A minibinder against RadC

An isoleucine on a helix of the DNA replication and repair protein RadC, from Proteiniclasticum, sits among the phenylalanines of a 79-residue minibinder. The binder's second and fourth helices cover this hydrophobic patch, while a long loop reaches a neighbouring site.

Target sequence: MENRIMDMALNERPQERLLRYGAESLSNSELLAVILRAGTREENIIQLSQKVITVFNGINGLLEASQEDLMKIPGIKEAKASQILSVAEMAKRFQTYRSGDSYKINAPGDAADLLMVELREYKQEVLKVLLLNTKNIVIGTYNASVGSLNSSIVHPREIFKEAIRKSAASIIMVHNHPSGDPSPSSEDIAATGRIKEVGKIVGIDLLDHIIIGDGKYISLREKNLL

Starting binder: DDEPLTPAEQAVLLSIDDWALFQRLVRELRASSGLSSSSSSSSGGFYSDAGERAAGLSPAERAFQRRFRRALLRLFDRQ

This is the structural model for those sequences.
């Protein structure tokens, strides 16, 4: 004999709904509210969570959030900022682990699957480097450059710095085209050839260069351009 | 592998971000040292592992690569 309108309007806190109905029943704001726990004197935690998501243009924007940008939001101090940063980092780590502690690259799709969600969100061209051990297991990633590759030279120093430090056996370059079209430019092809040749001297092979569009990718090795 | 790079090898190292110079110096190094051009793709799989790629290199080439990486890392760390 329950009032359905009242039950919905006075419905359980997001944590109770999560435990009763599962996490999939919650909105993005409600999920973040569960993590951040308490609001402020001016806003409940759901309202504060909605504001955070709006400022960063959706929850995927939180993957790119900095401590400084988070703390510009009234109600977000060091504690809440650290909670958000921790969730974002765990999300990145979950994308890296598909089964157990290692992620092996056997084909271009494996590299694309690893980075698609992150790279398709960037509004600028970002070049990431996957570091691989002798068995083609990913041992790290890093950003080699941010900004337009059309007017920038891809510097071998920036490509190979972390690869040498981490004793990588080989690398894969992965970058996005913000337009959503993964077709390689002539500059992409030329830069790939240069990095391949430097890799031969350094002894860290460039296995592929993968270009990420909007849910699509192109492997330069599949296209016989590497 | 503790041996320093020769002057020719050091020149290649210092030119790493200057493609035209790097390319010329590598060509000269290969012509004078007997350092072979790298074995191009010898693997049968889509991505060969490093053991398959290394099998195409002489011990001297591998030793050079180790020395070069060490020198390059030191160069990066001085910045």

All structures and outcomes here are predictions from a structural model, plausible but untested by experiment. Each candidate is made from, and compared with, the working design, meaning the best binder so far.

The first candidate puts glutamate in place of Ser38, histidine in place of Ser48 and serine in place of Phe64. The originals touch the target's Lys200, Asn136 and Ile201, respectively. After these replacements, the binder shows a large loss in predicted affinity. His48 keeps the backbone hydrogen bond to Asn136, but the other two positions disengage, and binder Arg53 slips off target Leu207. Uncovering the hydrophobic Ile201 probably contributes.

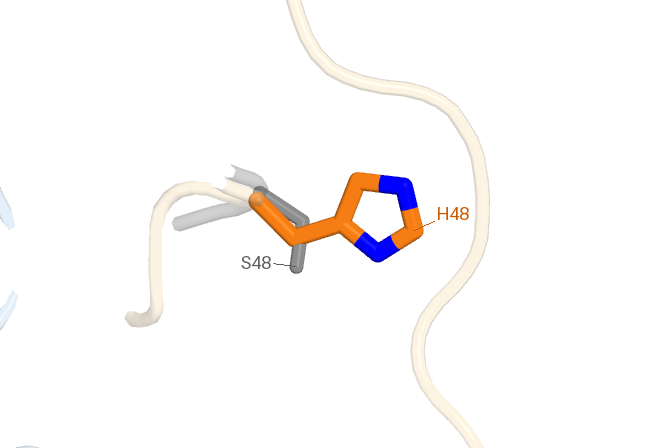
Histidine in place of Ser48, old side chain gray and new orange, with no target residue (blue in other close-ups) near enough to draw. The close-ups each come from a single predicted structure, whose polar contacts are dashed; the text counts only contacts that most of the models share.

Next come methionine in place of Tyr47, threonine in place of Arg69 and arginine in place of Gln79. Tyr47 nestles among the target's Ile105, Pro108, Ile172 and Leu207 and hydrogen-bonds to Asp208; Arg69 bonds to the target's Val202 backbone, and Gln79 to its Arg157. With these changes, predicted affinity falls sharply. The model cannot place the binder reliably, and the three effects cannot be separated.

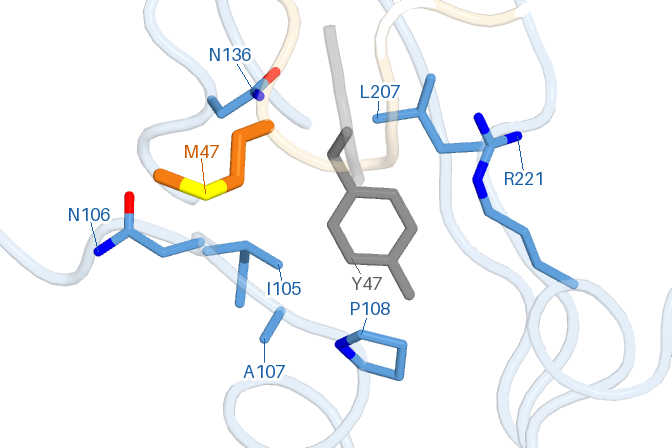
Methionine in place of Tyr47, with target Ile105, Pro108, Leu207 and Arg221.

Another candidate has tyrosine in place of Trp19, histidine in place of Phe22 and methionine in place of Phe46. On the target, Trp19 covers Arg194 and Glu197, Phe22 covers Val198 and Ile201, and Phe46 meets Pro108, Arg221 and Glu222. Once these are replaced, binding is expected to decrease. Met46 preserves its contacts, but Tyr19 gives up Glu197, which binder Gln23 picks up, and His22 only grazes its partners. Poorer coverage of the target helix seems the likely cost.

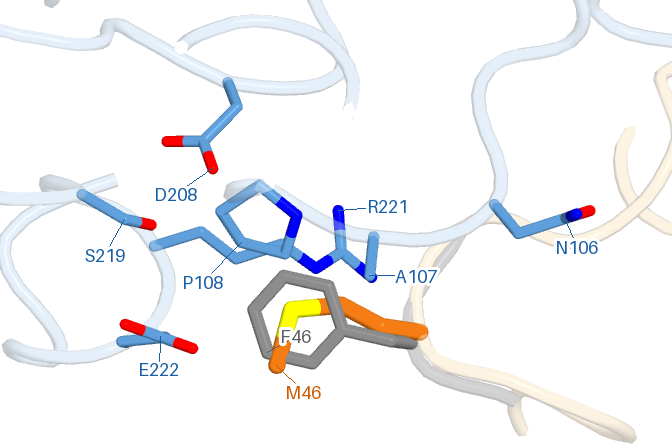
Methionine in place of Phe46, with target Pro108, Arg221 and Glu222.

Phenylalanine in place of Trp19 alters just the ring against the target's Arg194 and Glu197. By the model's reckoning, this binds about as well as the working design, which stays unchanged. Both contacts survive, suggesting that a smaller nonpolar ring suffices against these side chains.

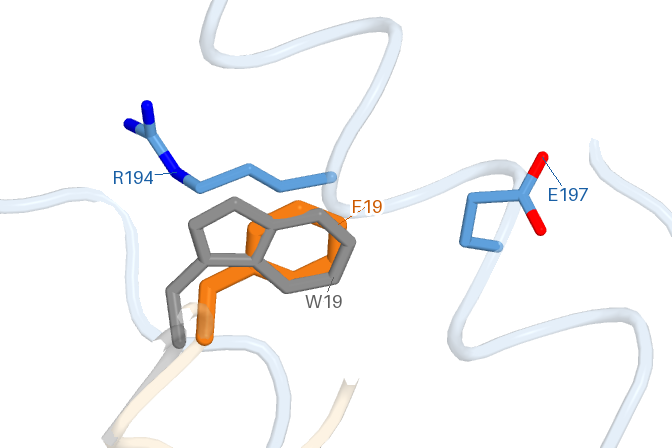
Phenylalanine in place of Trp19, with target Arg194 and Glu197.

The binder's fourth helix then takes tyrosine in place of Gln65, tryptophan in place of Arg69 and glutamate in place of Phe76. Gln65 and Arg69 hydrogen-bond to the target backbone at Lys200 and Val202, while Phe76 lies on its Arg157 and Lys161. After these replacements, computed affinity drops steeply. No dependable binding mode emerges; bulky rings may fit badly where flexible polar side chains reached the backbone.

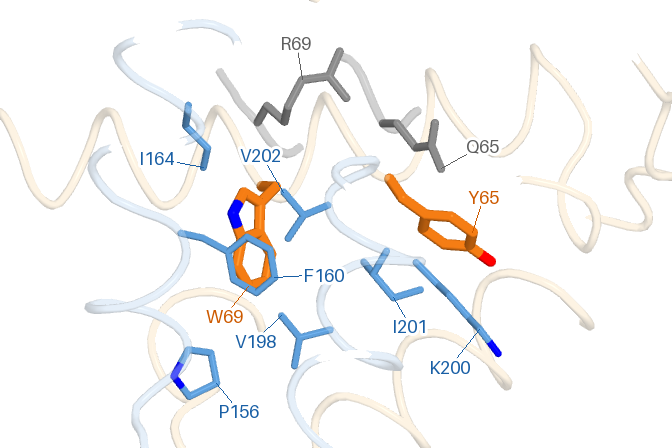
Tryptophan in place of Arg69 and tyrosine in place of Gln65, overlaid on the earlier pose, with target Ile164, Lys200 and Val202.

Leucine in place of Phe22 changes the side chain resting on the target's Val198 and Ile201. Through this single replacement, predicted affinity falls a long way. The binder's position becomes uncertain. Leucine is hydrophobic too, so the ring's reach or flat shape probably matters.

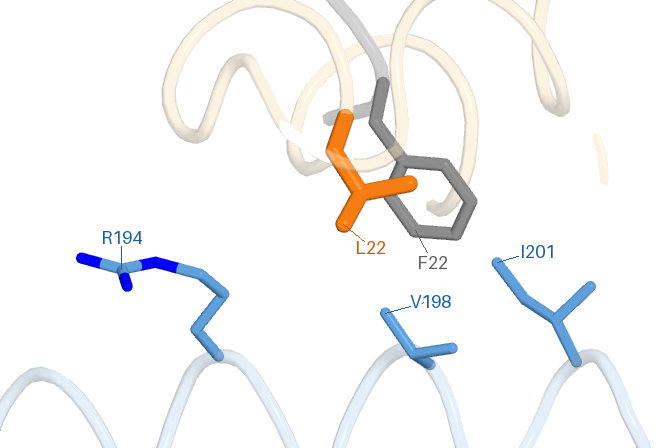
Leucine in place of Phe22, with target Arg194, Val198 and Ile201.

Methionine in place of Ile16 alters a loop contact with the target's Val198. Once it is introduced, binding is expected to stay roughly level, and isoleucine is retained. Met16 lies instead on target Arg157 and Phe160, and binder Asp17 gains target His155, apparently an even trade.

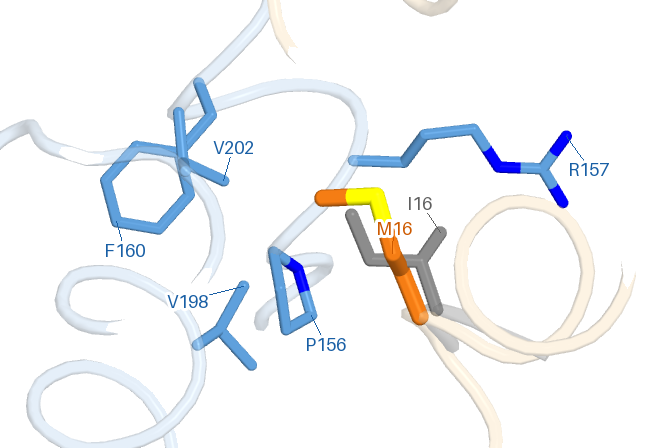
Methionine in place of Ile16, with target Arg157, Phe160 and Val198.

Glutamate in place of Ile16 brings a charge to that same contact with the target's Val198. By the model's reckoning, this is a far weaker binder. It finds no convincing fit, plausibly because a carboxylate is costly to bury against valine.

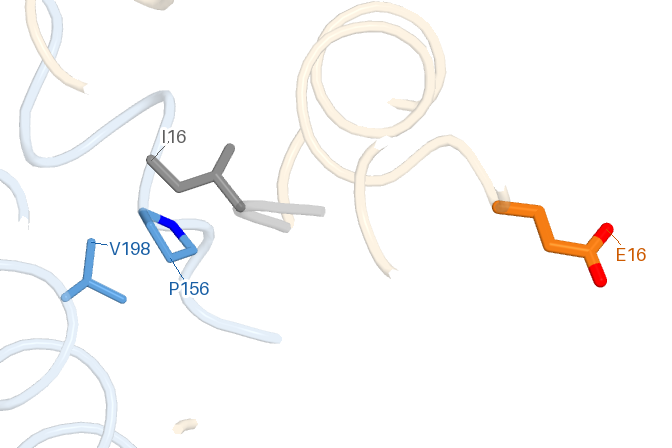
Glutamate in place of Ile16, overlaid on the earlier pose, with target Pro156 and Val198.

Valine in place of Ile16 is then combined with tyrosine in place of both Trp19 and Gln65. The originals line the target surface from Arg194 to Gly203. After these replacements, the binder shows a heavy loss in predicted affinity. The complex is too uncertain to interpret, although each tyrosine also appeared in an earlier unfavorable combination.

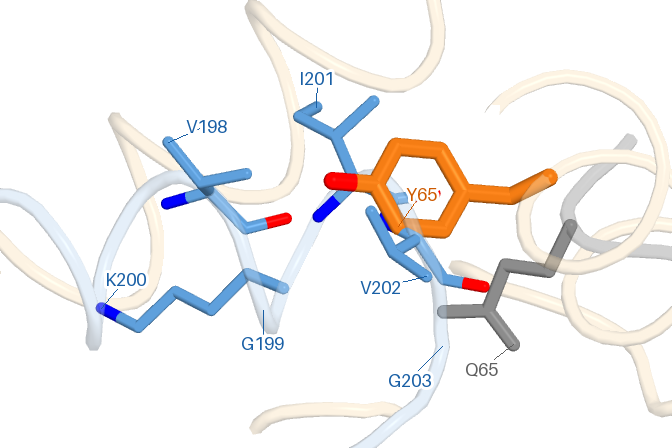
Tyrosine in place of Gln65, overlaid on the earlier pose, with target Lys200, Val202 and Gly203.

Valine in place of Phe64 shortens a side chain lying on the target's Ile201. With this modification, modelled affinity falls greatly. The binder no longer docks convincingly, perhaps because valine cannot complete the enclosure around Ile201. The short serine tried here earlier fits that reading.

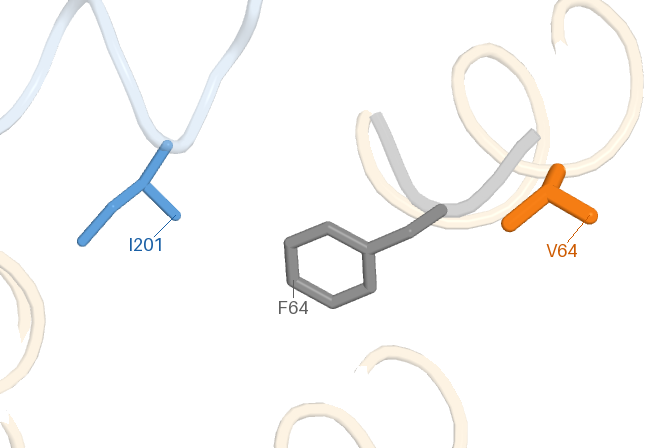
Valine in place of Phe64, with target Ile201.

Phenylalanine in place of Ser37 changes a loop position with no lasting target contact. Once it is introduced, binding is expected to increase, and this becomes the working design. Phe37 joins the rings on the target's Ile201, probably burying more of its hydrophobic surface.

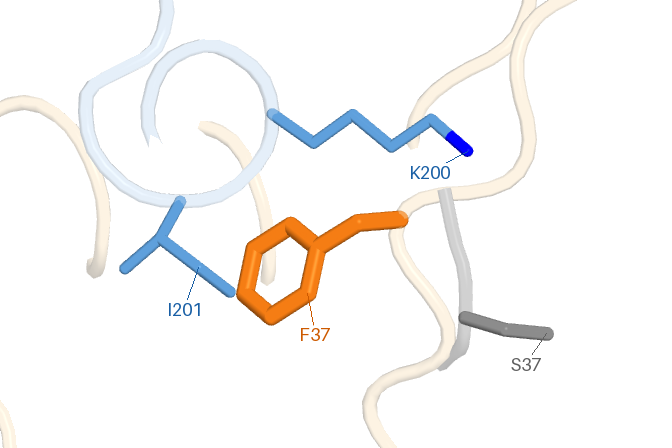
Phenylalanine in place of Ser37, with target Lys200 and Ile201.

Aspartate in place of Leu72 alters a contact with the target's Ile164. The model rates this a much weaker binder than the working design. Asp72 makes no stable contact, and binder Arg69 loses both Ile164 and its hydrogen bond to target Val202. A short, charged side chain seems to unsettle this nonpolar patch.

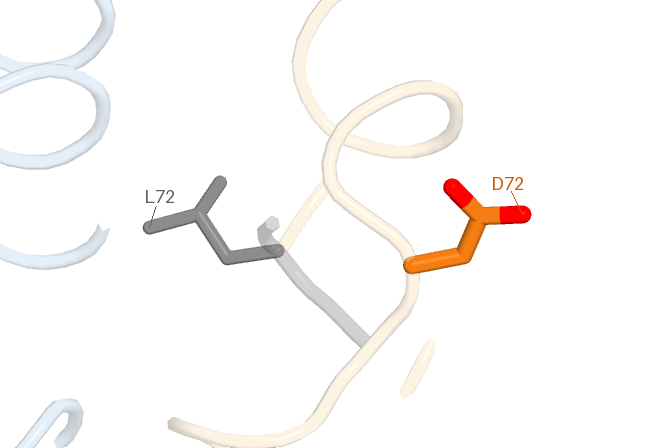
Aspartate in place of Leu72, with the old binder overlaid on the new pose and no target residue near enough to draw.

Serine in place of Phe46 removes the ring lying on the target's Pro108, Arg221 and Glu222. After this replacement, predicted affinity is about equal, so the working design stands. Binder Ser46 and Ser42 make backbone hydrogen bonds to Arg221, and binder Tyr47 adds one to target Asn106, possibly offsetting the lost packing.

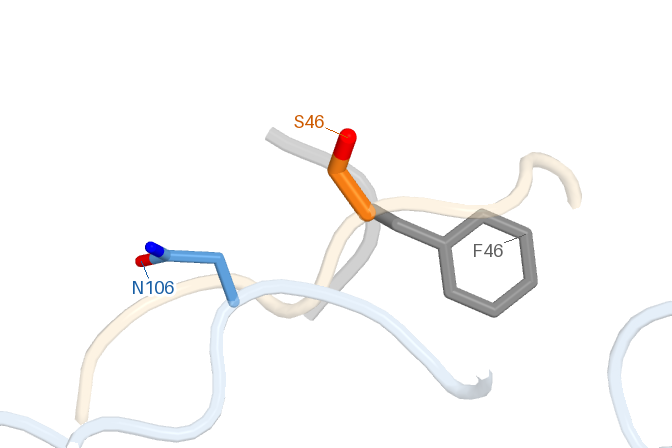
Serine in place of Phe46, with target Asn106 and the old binder overlaid on the new pose.

Next are histidine in place of Arg30, methionine in place of Phe37 and phenylalanine in place of Tyr47. On the target, Arg30 brushes Glu197 and Ile201, Phe37 covers Ile201, and Tyr47 bonds to Asp208. Through these changes, predicted affinity falls steeply. No trustworthy arrangement remains. Losing the tyrosine hydroxyl or the ring at position 37 could explain it, but neither is isolated here.

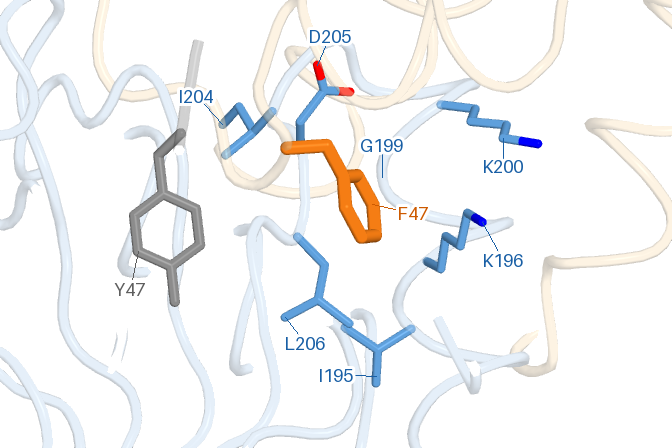
Phenylalanine in place of Tyr47, overlaid on the earlier pose, with target Lys200, Ile204 and Asp205.

Aspartate in place of Trp19 comes with serine in place of Arg53 and asparagine in place of Gln65. On the target, Trp19 covers Arg194 and Glu197, Arg53 forms a salt bridge with Asp205, and Gln65 bonds to Lys200. Once all are replaced, binding is expected to decrease. Asn65 bonds to the target backbone at Lys200 and Ile201, but Asp19 keeps only Arg194 and Ser53 disengages, making the lost ring and salt bridge the likelier causes.

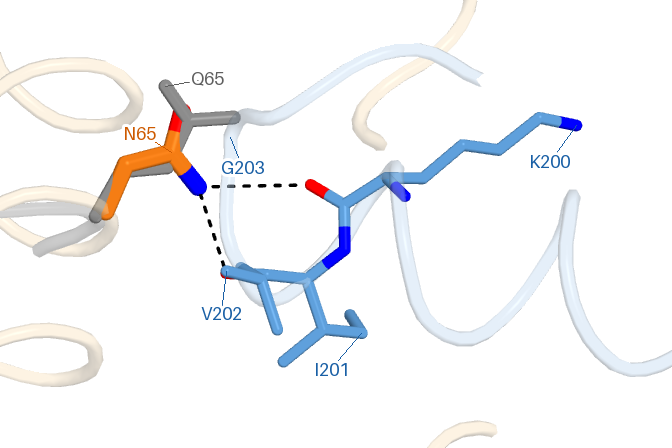
Asparagine in place of Gln65, with target Lys200, Ile201, Val202 and Gly203.

Another candidate has serine in place of Phe46, glutamate in place of Asp49 and phenylalanine in place of Leu72. On the target, Phe46 meets Pro108, Arg221 and Glu222, Asp49 skims Thr134 and Asn136, and Leu72 touches Ile164. By the model's reckoning, this is a stronger binder, and all three carry forward. Glu49 forms salt bridges with target Lys104 and Lys135. Phe72 spreads over target Arg157, Phe160, Lys161 and Ile164, while binder Phe76 leaves Lys161. Ser46 again bonds to Arg221; since it was neutral alone, the gain probably comes from the longer acid, the broader ring or both.

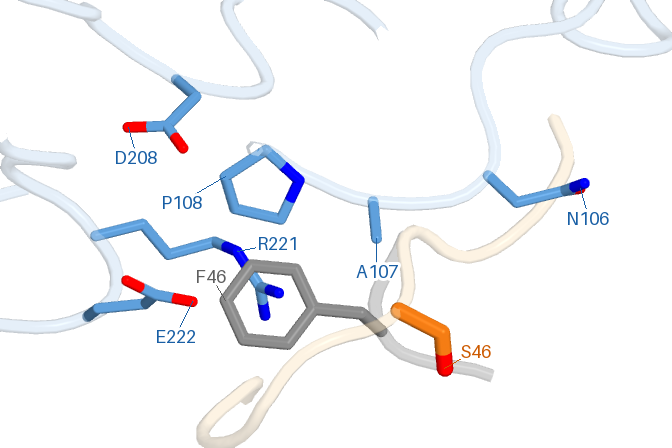
Serine in place of Phe46, with target Asn106, Pro108 and Arg221.

Glutamate in place of Asp2 and leucine in place of Ala8 accompany valine in place of Ile16. Of the originals, only Ile16 steadily touches the target, at Arg157 and Val198. After these replacements, predicted affinity is about unchanged, and none is adopted. Positions 2 and 8 stay unengaged and Val16 keeps both partners, so valine seems tolerated. Added contacts with target His155, Glu197 and Val202 bring no evident benefit.

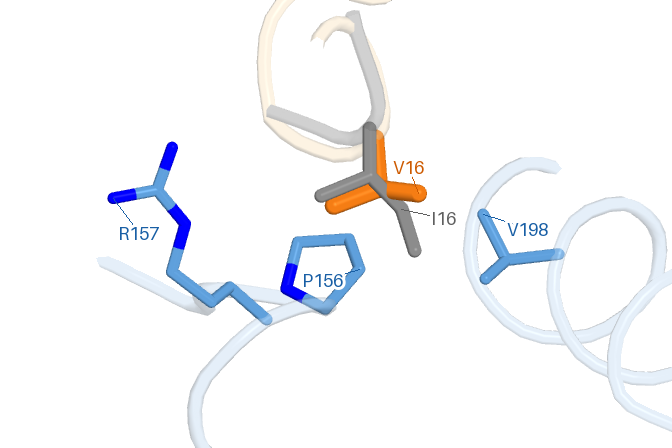
Valine in place of Ile16, with target Pro156, Arg157 and Val198.

The best design overall carries Phe37, Ser46, Glu49 and Phe72, and is predicted to bind better than the start, with a confidently modelled interface.

Final binder: DDEPLTPAEQAVLLSIDDWALFQRLVRELRASSGLSFSSSSSSGGSYSEAGERAAGLSPAERAFQRRFRRAFLRLFDRQ

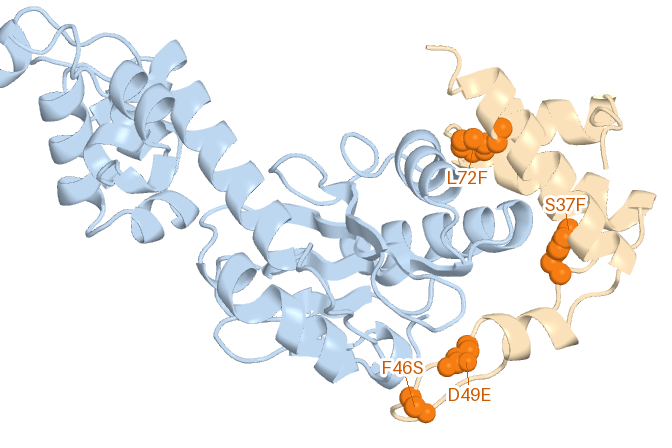
The final complex, target pale blue and binder pale orange, with side chains that differ from the start as orange spheres.

The predictions favor aromatic coverage of the target's Ile201, supplied by binder Phe22, Phe37 and Phe64 alongside the untested Phe68. Binder position 16 suits a nonpolar side chain, whether isoleucine, methionine or valine, and position 19 takes tryptophan or phenylalanine. Position 72 wants hydrophobic bulk against target Ile164, with phenylalanine favored in combination with a glutamate at 49 that reaches the target's lysines. Position 46 can do without its ring.

They also favor keeping binder Tyr47 bonded to target Asp208, Arg53 paired with target Asp205, and Gln65 and Arg69 on the target backbone, though these were only changed in combinations. The clearest things to avoid are smaller aliphatic side chains at binder positions 22 and 64, and acids at 16 and 72.